Substitutions in a nanobody against a bacterial PadR domain protein

The surface this nanobody covers is a largely helical patch, rich in alanine and edged by a proline-containing loop. It belongs to a bacterial protein, the transcription regulator PadR N-terminal domain-containing protein.

Target sequence: MTRTRRPSPQTTTVLHALAAQPATWRYGYGLGLEVGLRAGTLYPILMRLCDRGLLEAVWEDGPPPGRPPRHLYRLTGDGLQLAAATPATAPAEAAPAPARRARLRGAW

Starting nanobody (VHH): QVQLQESGGGLVQPGGSLRLSCAASGFTFRSSAMYWVRQAPEKGLEWVSTISPDGSITYYKDSVKGRFTVSRDNAKNTLYLQMNSLKPEDAAQYYCATIILRPPPSLYRGQGTQVTVSS

The two are predicted to dock like this:
Amino acid sequence: MTRTRRPSPQTTTVLHALAAQPATWRYGYGLGLEVGLRAGTLYPILMRLCDRGLLEAVWEDGPPPGRPPRHLYRLTGDGLQLAAATPATAPAEAAPAPARRARLRGAW
Amino acid sequence: QVQLQESGGGLVQPGGSLRLSCAASGFTFRSSAMYWVRQAPEKGLEWVSTISPDGSITYYKDSVKGRFTVSRDNAKNTLYLQMNSLKPEDAAQYYCATIILRPPPSLYRGQGTQVTVSS
Repeated sequence: MTRTRRPSPQTTTVLHALAAQPATWRYGYGLGLEVGLRAGTLYPILMRLCDRGLLEAVWEDGPPPGRPPRHLYRLTGDGLQLAAATPATAPAEAAPAPARRARLRGAW
Repeated sequence: QVQLQESGGGLVQPGGSLRLSCAASGFTFRSSAMYWVRQAPEKGLEWVSTISPDGSITYYKDSVKGRFTVSRDNAKNTLYLQMNSLKPEDAAQYYCATIILRPPPSLYRGQGTQVTVSS
């Protein structure tokens, strides 16, 4: 099976946010705030990534009384593979010299 | 102006060893997780290894575990990949990469260095 599908821009953003901190277990809520996605968009992405074996989910340990436990998420090795193989948007590869500066110093 | 420059590739026989280096500048290296990825002809990019910012946690693709060692020297802004017991299937262009958490998060990689394994 060699069918390769590029993740959507929203999915790519989620993958990269997780891959920037690969050792850290993340709550969905905090991840959504970081990437600017509401729960209705974020959680379907997380569930699809889990279904594909790219993301693992575990229950938090010891939730506060009166609250159900929440999932924590982290990329699997296959998830790291996809994140590292997928550019976000027309990202420039790291340039050799001479570096192209926008002269806008820290503009982004 | 993230800059990543790989070096240390070359031709080696099966069972041989190579050590790759990646010189980094233009970002706070010590605060960034770093990645090794590779690409063989007619194949997509393949993740090889990841190392945490302080170097304390490393991850490897199963097929290289035990043979490859990723490390970093944050004082020299340099990432390394020690490759032992090389196999023909390890032949590829090797790239170092990082993800910068600017909106949106962006993946950067260098130009790569070629590793060739042949008898």

Numbering is sequential along each chain and follows no antibody scheme. Every structure and change in binding described here is computed, not measured.

At the start, the binder meets the target with all three variable loops, CDR1 to CDR3, and with framework residues such as Leu45 and Trp47. Each round alters the baseline, the best design so far, and is judged against it. Substitutions are always in the binder.

Round 1. Problem: Is Y59G predicted to strengthen or weaken binding? Solution: It is predicted to weaken it greatly. Tyr59 in CDR2 only grazes the target's Pro22 and Ala23, yet the glycine variant has no reliable pose. Such light contacts do not explain the loss; the ring may support the binder's own structure.

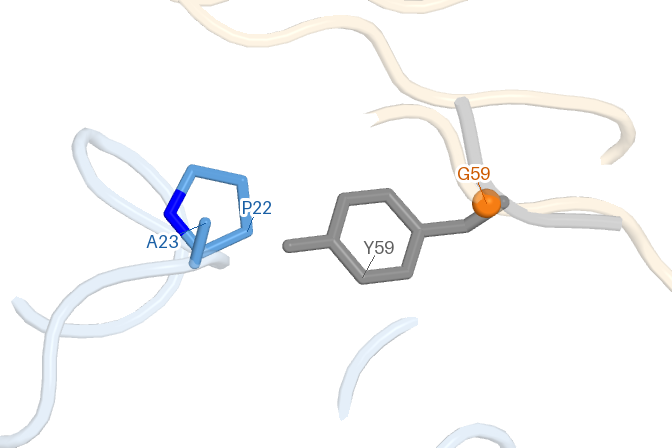
Y59G beside target Pro22 and Ala23, with the old side chain gray, the new one orange and target residues blue. Only one of the repeated predictions is pictured each time, with dashes for its possible hydrogen bonds; the discussion ignores those that don't recur across predictions.

Round 2. Problem: Is P105L predicted to improve on the baseline? Solution: No, it is a large step backward. Pro105 in CDR3 rests against target Thr13, and with leucine the binder's placement becomes uncertain. Proline restricts the backbone, so it may hold the loop in a useful shape.

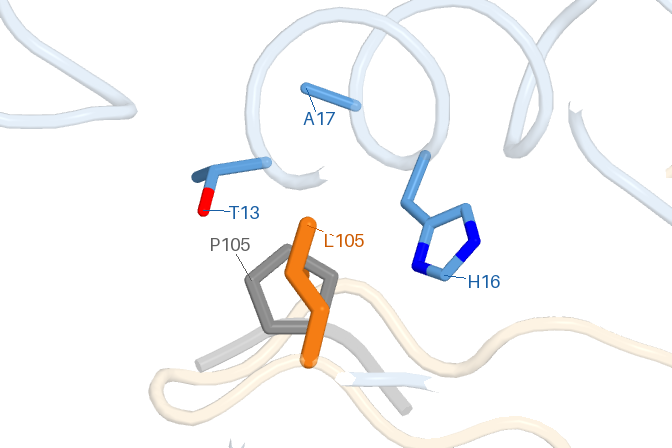
P105L with target Thr13, His16 and Ala17.

Round 3. Problem: What does I57L do to binding? Solution: Nothing notable; predicted binding holds steady. Either side chain at this CDR2 position touches target Ala23, and their similar size and hydrophobicity probably let them do the same job. The baseline keeps Ile57.

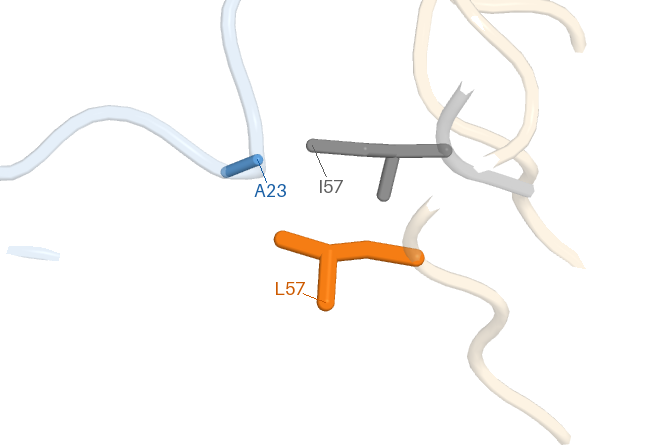
I57L next to target Ala23.

Round 4. Problem: What does T50I do to affinity for the target? Solution: It sharply reduces predicted affinity. Thr50 in CDR2 lies against target Pro22, whereas the isoleucine variant cannot be placed with confidence. The extra bulk or the missing hydroxyl could be responsible.

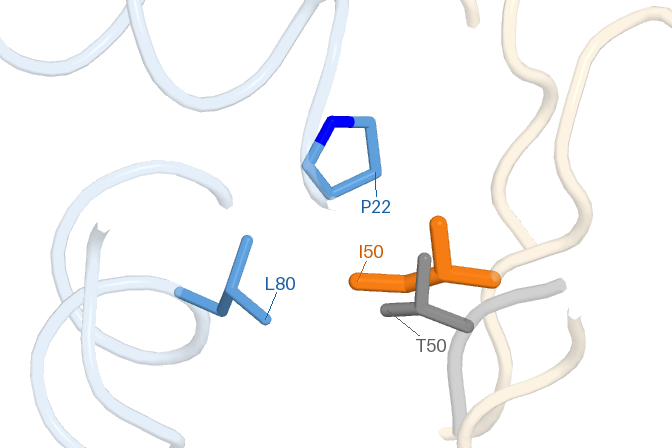
T50I with target Pro22 and Leu80.

Round 5. Problem: Does T50W lose or gain affinity relative to the baseline? Solution: It loses predicted affinity. Threonine's contact with target Pro22 gives way to an uncertain pose. Tryptophan is larger than isoleucine yet costs less, so size alone cannot explain the preference for threonine.

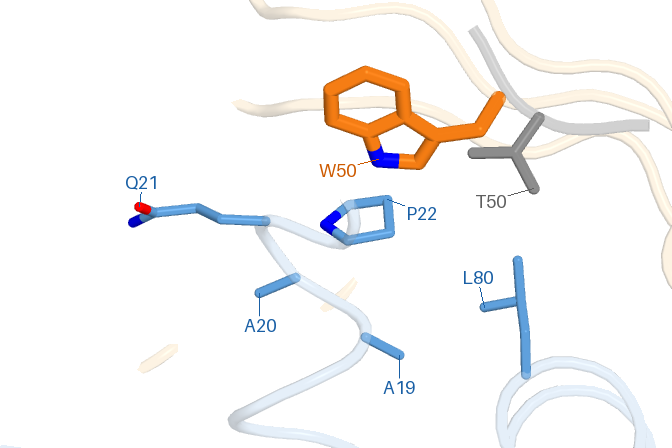
T50W among target Ala19, Ala20, Gln21, Pro22 and Leu80.

Round 6. Problem: Would you keep Y35G or drop it? Solution: Drop it; predicted binding suffers badly. Tyr35 in CDR1 hydrogen-bonds to the backbone of target Ala19 and nestles against Ala19, Leu80 and Ala84. Glycine offers neither ring nor hydroxyl, which probably explains why no dependable pose emerges.

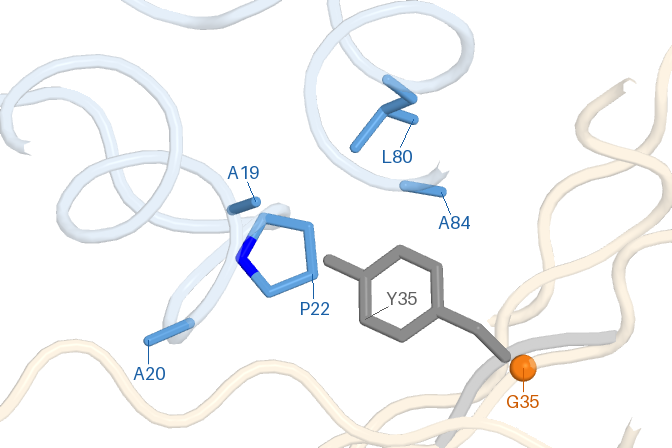
Y35G laid onto the earlier design's pose, near target Ala19, Leu80 and Ala84.

Round 7. Problem: Is I99V predicted to strengthen or weaken binding? Solution: It is predicted to strengthen it, and the variant becomes the baseline. Valine in CDR3 keeps isoleucine's contacts with target His16, Ala19 and Ala20. The pose shifts, bringing binder Val37 against target Ala84, binder Pro104 against target Thr13, and binder Pro105 against target Ala17. A side chain one carbon smaller may let the surrounding residues settle closer.

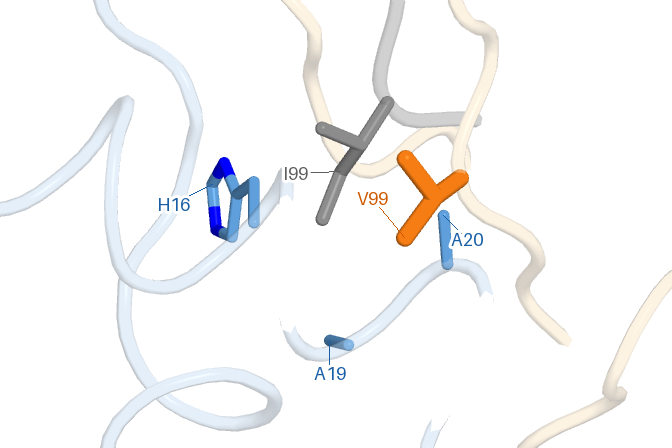
I99V with target His16, Ala19 and Ala20.

Round 8. Problem: Is Y35N+L107H predicted to be an improvement on the baseline? Solution: No, it is a major setback. In the baseline, Leu107 in CDR3 touches target His16 and Ala84 and makes a backbone hydrogen bond to His16, while Tyr35 spans target Ala19, Leu80 and Ala84. The variant has no trustworthy pose. More polar side chains may suit this patch poorly, but the effects of the two substitutions cannot be separated.

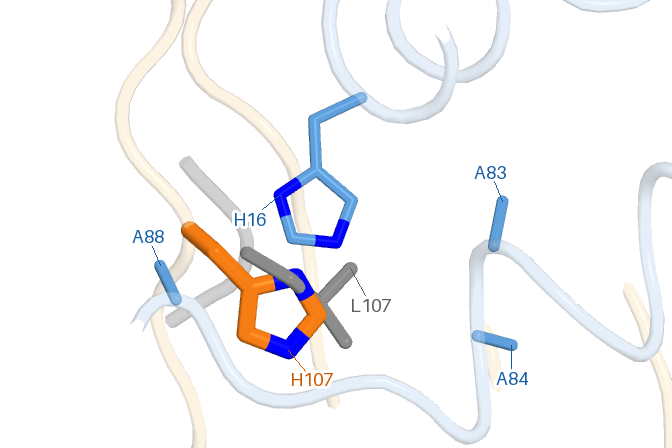
L107H laid onto the earlier design's pose, with target His16, Ala83, Ala84 and Ala88.

Round 9. Problem: What does Y35A do to binding? Solution: It greatly weakens predicted binding. A methyl group cannot supply tyrosine's hydrogen bond to target Ala19 or its broad packing surface, and the pose is again unresolved. This suggests that glycine's flexibility was not the only trouble in round 6.

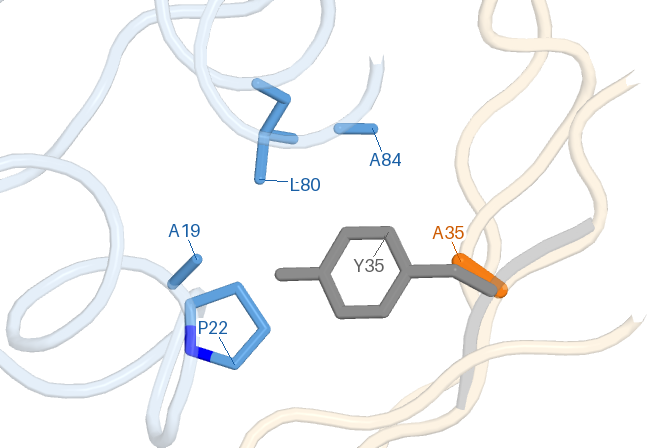
Y35A laid onto the earlier design's pose, with target Ala19, Pro22, Leu80 and Ala84.

Round 10. Problem: What does Y35R+T50H do to affinity? Solution: It reduces predicted affinity steeply. Arginine puts a charge where Tyr35 meets the target's nonpolar Ala19, Leu80 and Ala84, and histidine replaces a Thr50 that now only brushes target Pro22. No convincing pose results. Both positions are sensitive on their own, so either substitution could contribute.

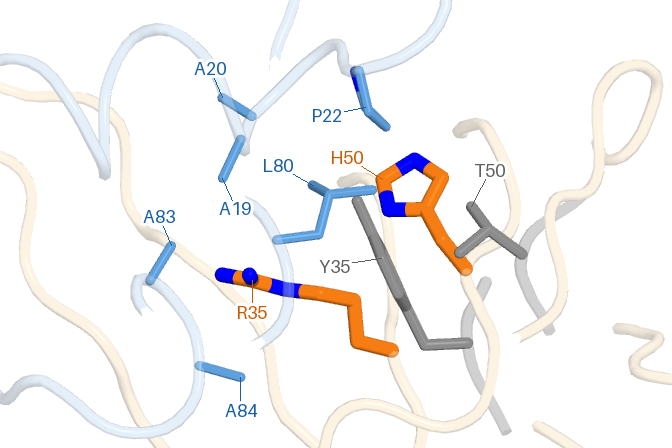
Y35R+T50H near target Ala19, Pro22, Leu80 and Ala84.

Round 11. Problem: Does L107T lose or gain affinity against the baseline? Solution: It loses a great deal of predicted affinity. Leucine lies against target His16 and Ala84, while threonine leaves the binder's position in doubt. Shorter, more polar and branched close to the backbone, it probably covers this surface less well.

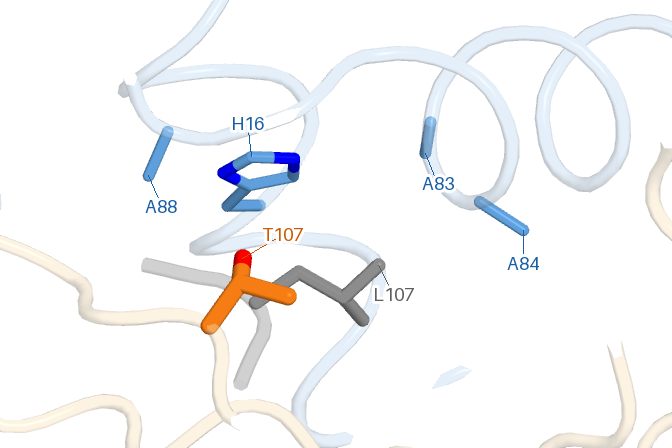
L107T laid onto the earlier design's pose, near target His16, Ala83 and Ala84.

Round 12. Problem: Would you keep P105N or drop it? Solution: Drop it; predicted binding suffers severely. Pro105 now contacts target Ala17, Glu34 and Val35, and the asparagine variant has no reliable placement. With both a polar and a hydrophobic replacement faring poorly, proline's compact, rigid ring seems to be what matters.

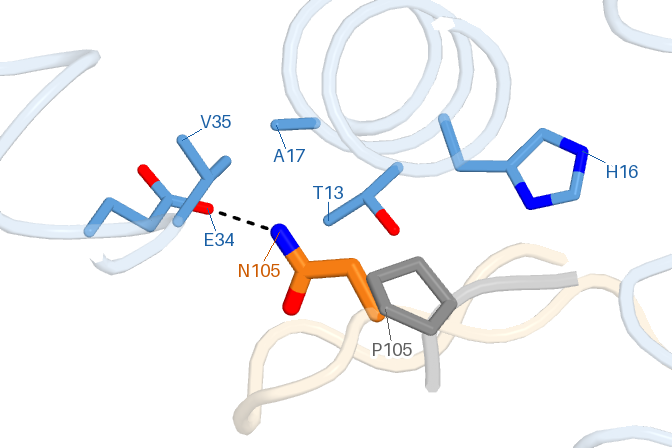
P105N with target Thr13, His16, Ala17, Glu34 and Val35.

Round 13. Problem: Is V99S predicted to strengthen or weaken binding? Solution: It is predicted to weaken it by a wide margin. Val99 sits against target His16, Ala19 and Ala20, but serine yields no clear pose. Together with round 7, this suggests that the position needs a modest size while retaining some hydrophobic bulk.

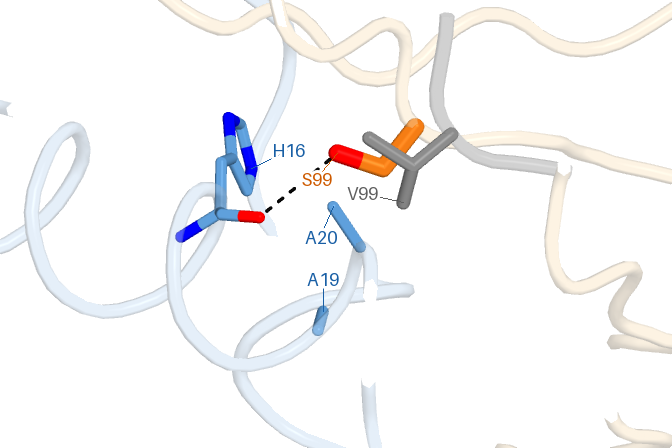
V99S beside target His16, Ala19 and Ala20.

Round 14. Problem: Is L107F predicted to improve on the baseline? Solution: Yes, and it is carried forward. Phenylalanine keeps leucine's packing against target His16 and Ala84 and also reaches Ala19 and Ala83, plausibly because a flat ring lies well across small alanine side chains. As the pose shifts, the backbone hydrogen bond to target His16 passes from binder position 107 to Pro105, and binder Val37 loses contact with target Ala84.

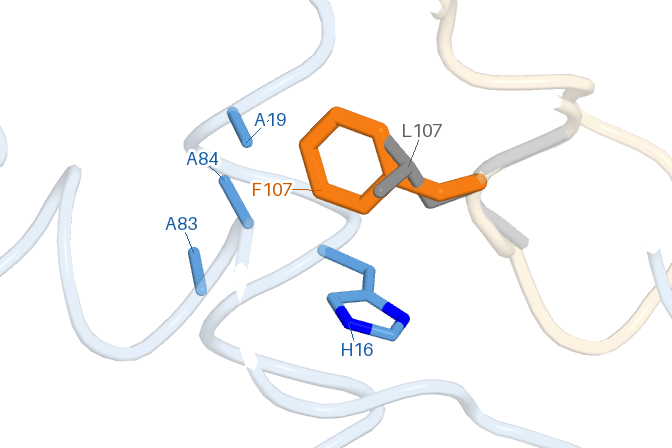
L107F, with the old binder laid onto the new pose, near target His16, Ala19, Ala83 and Ala84.

Round 15. Problem: What does L101W do to binding? Solution: It weakens predicted binding. Leu101 in CDR3 touches target Ala20, whereas tryptophan meets target Glu34 in a shifted pose. The large ring may not fit where leucine sits, and its new contact apparently does not compensate.

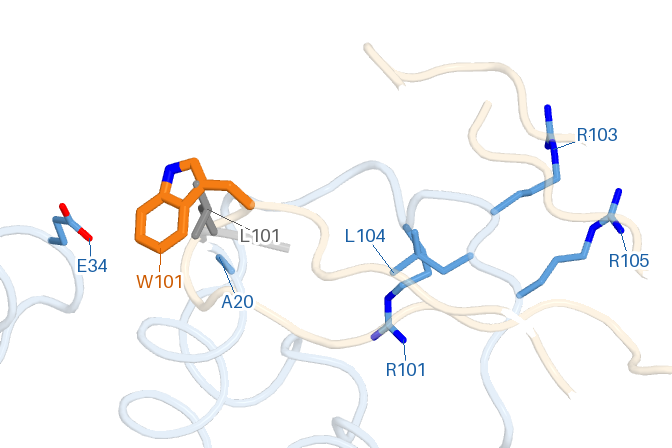
L101W with the target's Ala20, Glu34, Arg101, Arg103, Leu104 and Arg105.

Round 16. Problem: What does F107I do to affinity for the target? Solution: It greatly reduces predicted affinity. Isoleucine still touches target His16 and Ala84 but no longer reaches Ala19 or Ala83. Binder Pro105 also loses its backbone hydrogen bond to target His16, although binder Val99 gains a contact with that histidine. Hydrophobicity alone seems insufficient here; shape and reach probably count too.

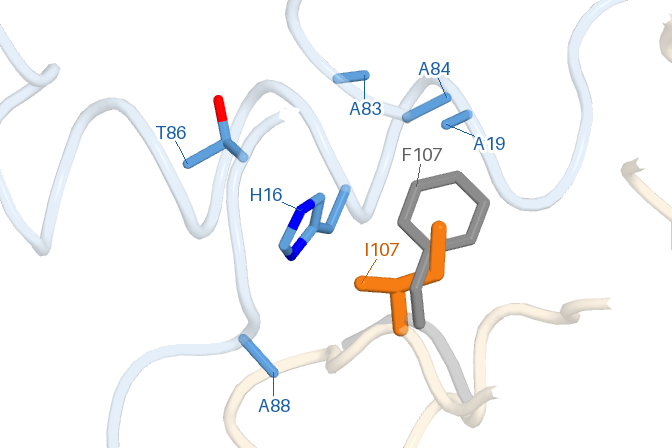
F107I near target His16, Ala19, Ala83 and Ala84.

Round 17. Problem: Does S52T+P104L lose or gain affinity relative to the baseline? Solution: It gains predicted affinity, and both substitutions are kept. In CDR2, Thr52 only skims target Ala23, as serine does. In CDR3, Leu104 retains proline's contact with target Thr13 and adds Val35, while binder Pro105 loses its backbone hydrogen bond to target His16. The added hydrophobic contact may help, but neither substitution is tested alone, so the gain belongs to the pair.

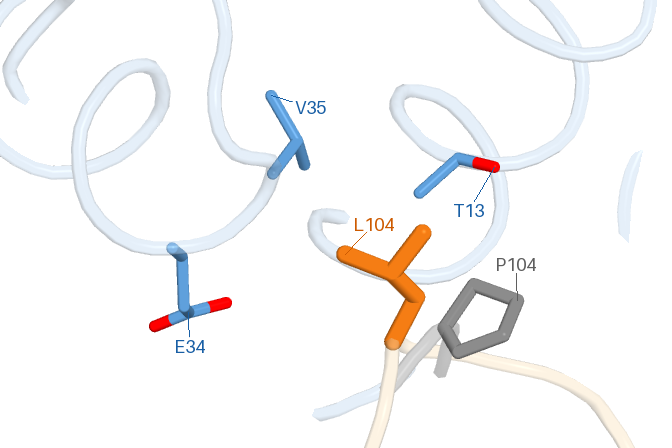
P104L with target Thr13, Glu34 and Val35.

The best design of the series is S52T+I99V+P104L+L107F. It is predicted to bind far better than the start, and its interface is modelled with confidence.

Final nanobody: QVQLQESGGGLVQPGGSLRLSCAASGFTFRSSAMYWVRQAPEKGLEWVSTITPDGSITYYKDSVKGRFTVSRDNAKNTLYLQMNSLKPEDAAQYYCATVILRPLPSFYRGQGTQVTVSS

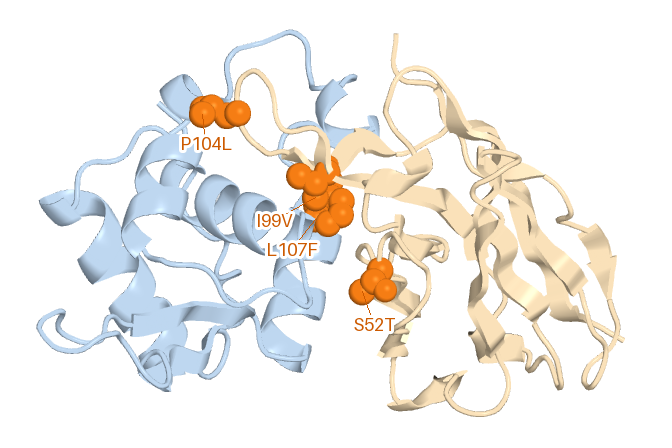
The whole final complex, with the target pale blue, the binder pale orange and the side chains that differ from the start as orange spheres.

The predictions favor a binder that covers this alanine-rich surface with well-fitted, mostly nonpolar side chains. Two aromatic residues are central: Tyr35, which lies across target Ala19, Leu80 and Ala84 and hydrogen-bonds to the Ala19 backbone, and Phe107, which spans target His16, Ala19, Ala83 and Ala84. Binder position 99 does best with a compact hydrophobic valine against target Ala19 and Ala20, and position 105 with proline against target Thr13, His16 and Ala17.

Around this core, the binder's Ala33 meets target Pro22, and its framework residues Val37, Leu45 and Trp47 cover the target helix bearing Gln81, Ala84 and Ala85, though none of these binder positions is varied. The predictions also favor Leu104 together with Thr52, and keeping Thr50, Leu101 and Tyr59, the last of which touches target Leu80 in the final model. Position 57 accepts isoleucine or leucine. What they disfavor is stripping the ring from position 35 or 59, replacing Pro105, putting a small polar residue at 99 or 107, using isoleucine at 107, and adding bulk at 50 or 101.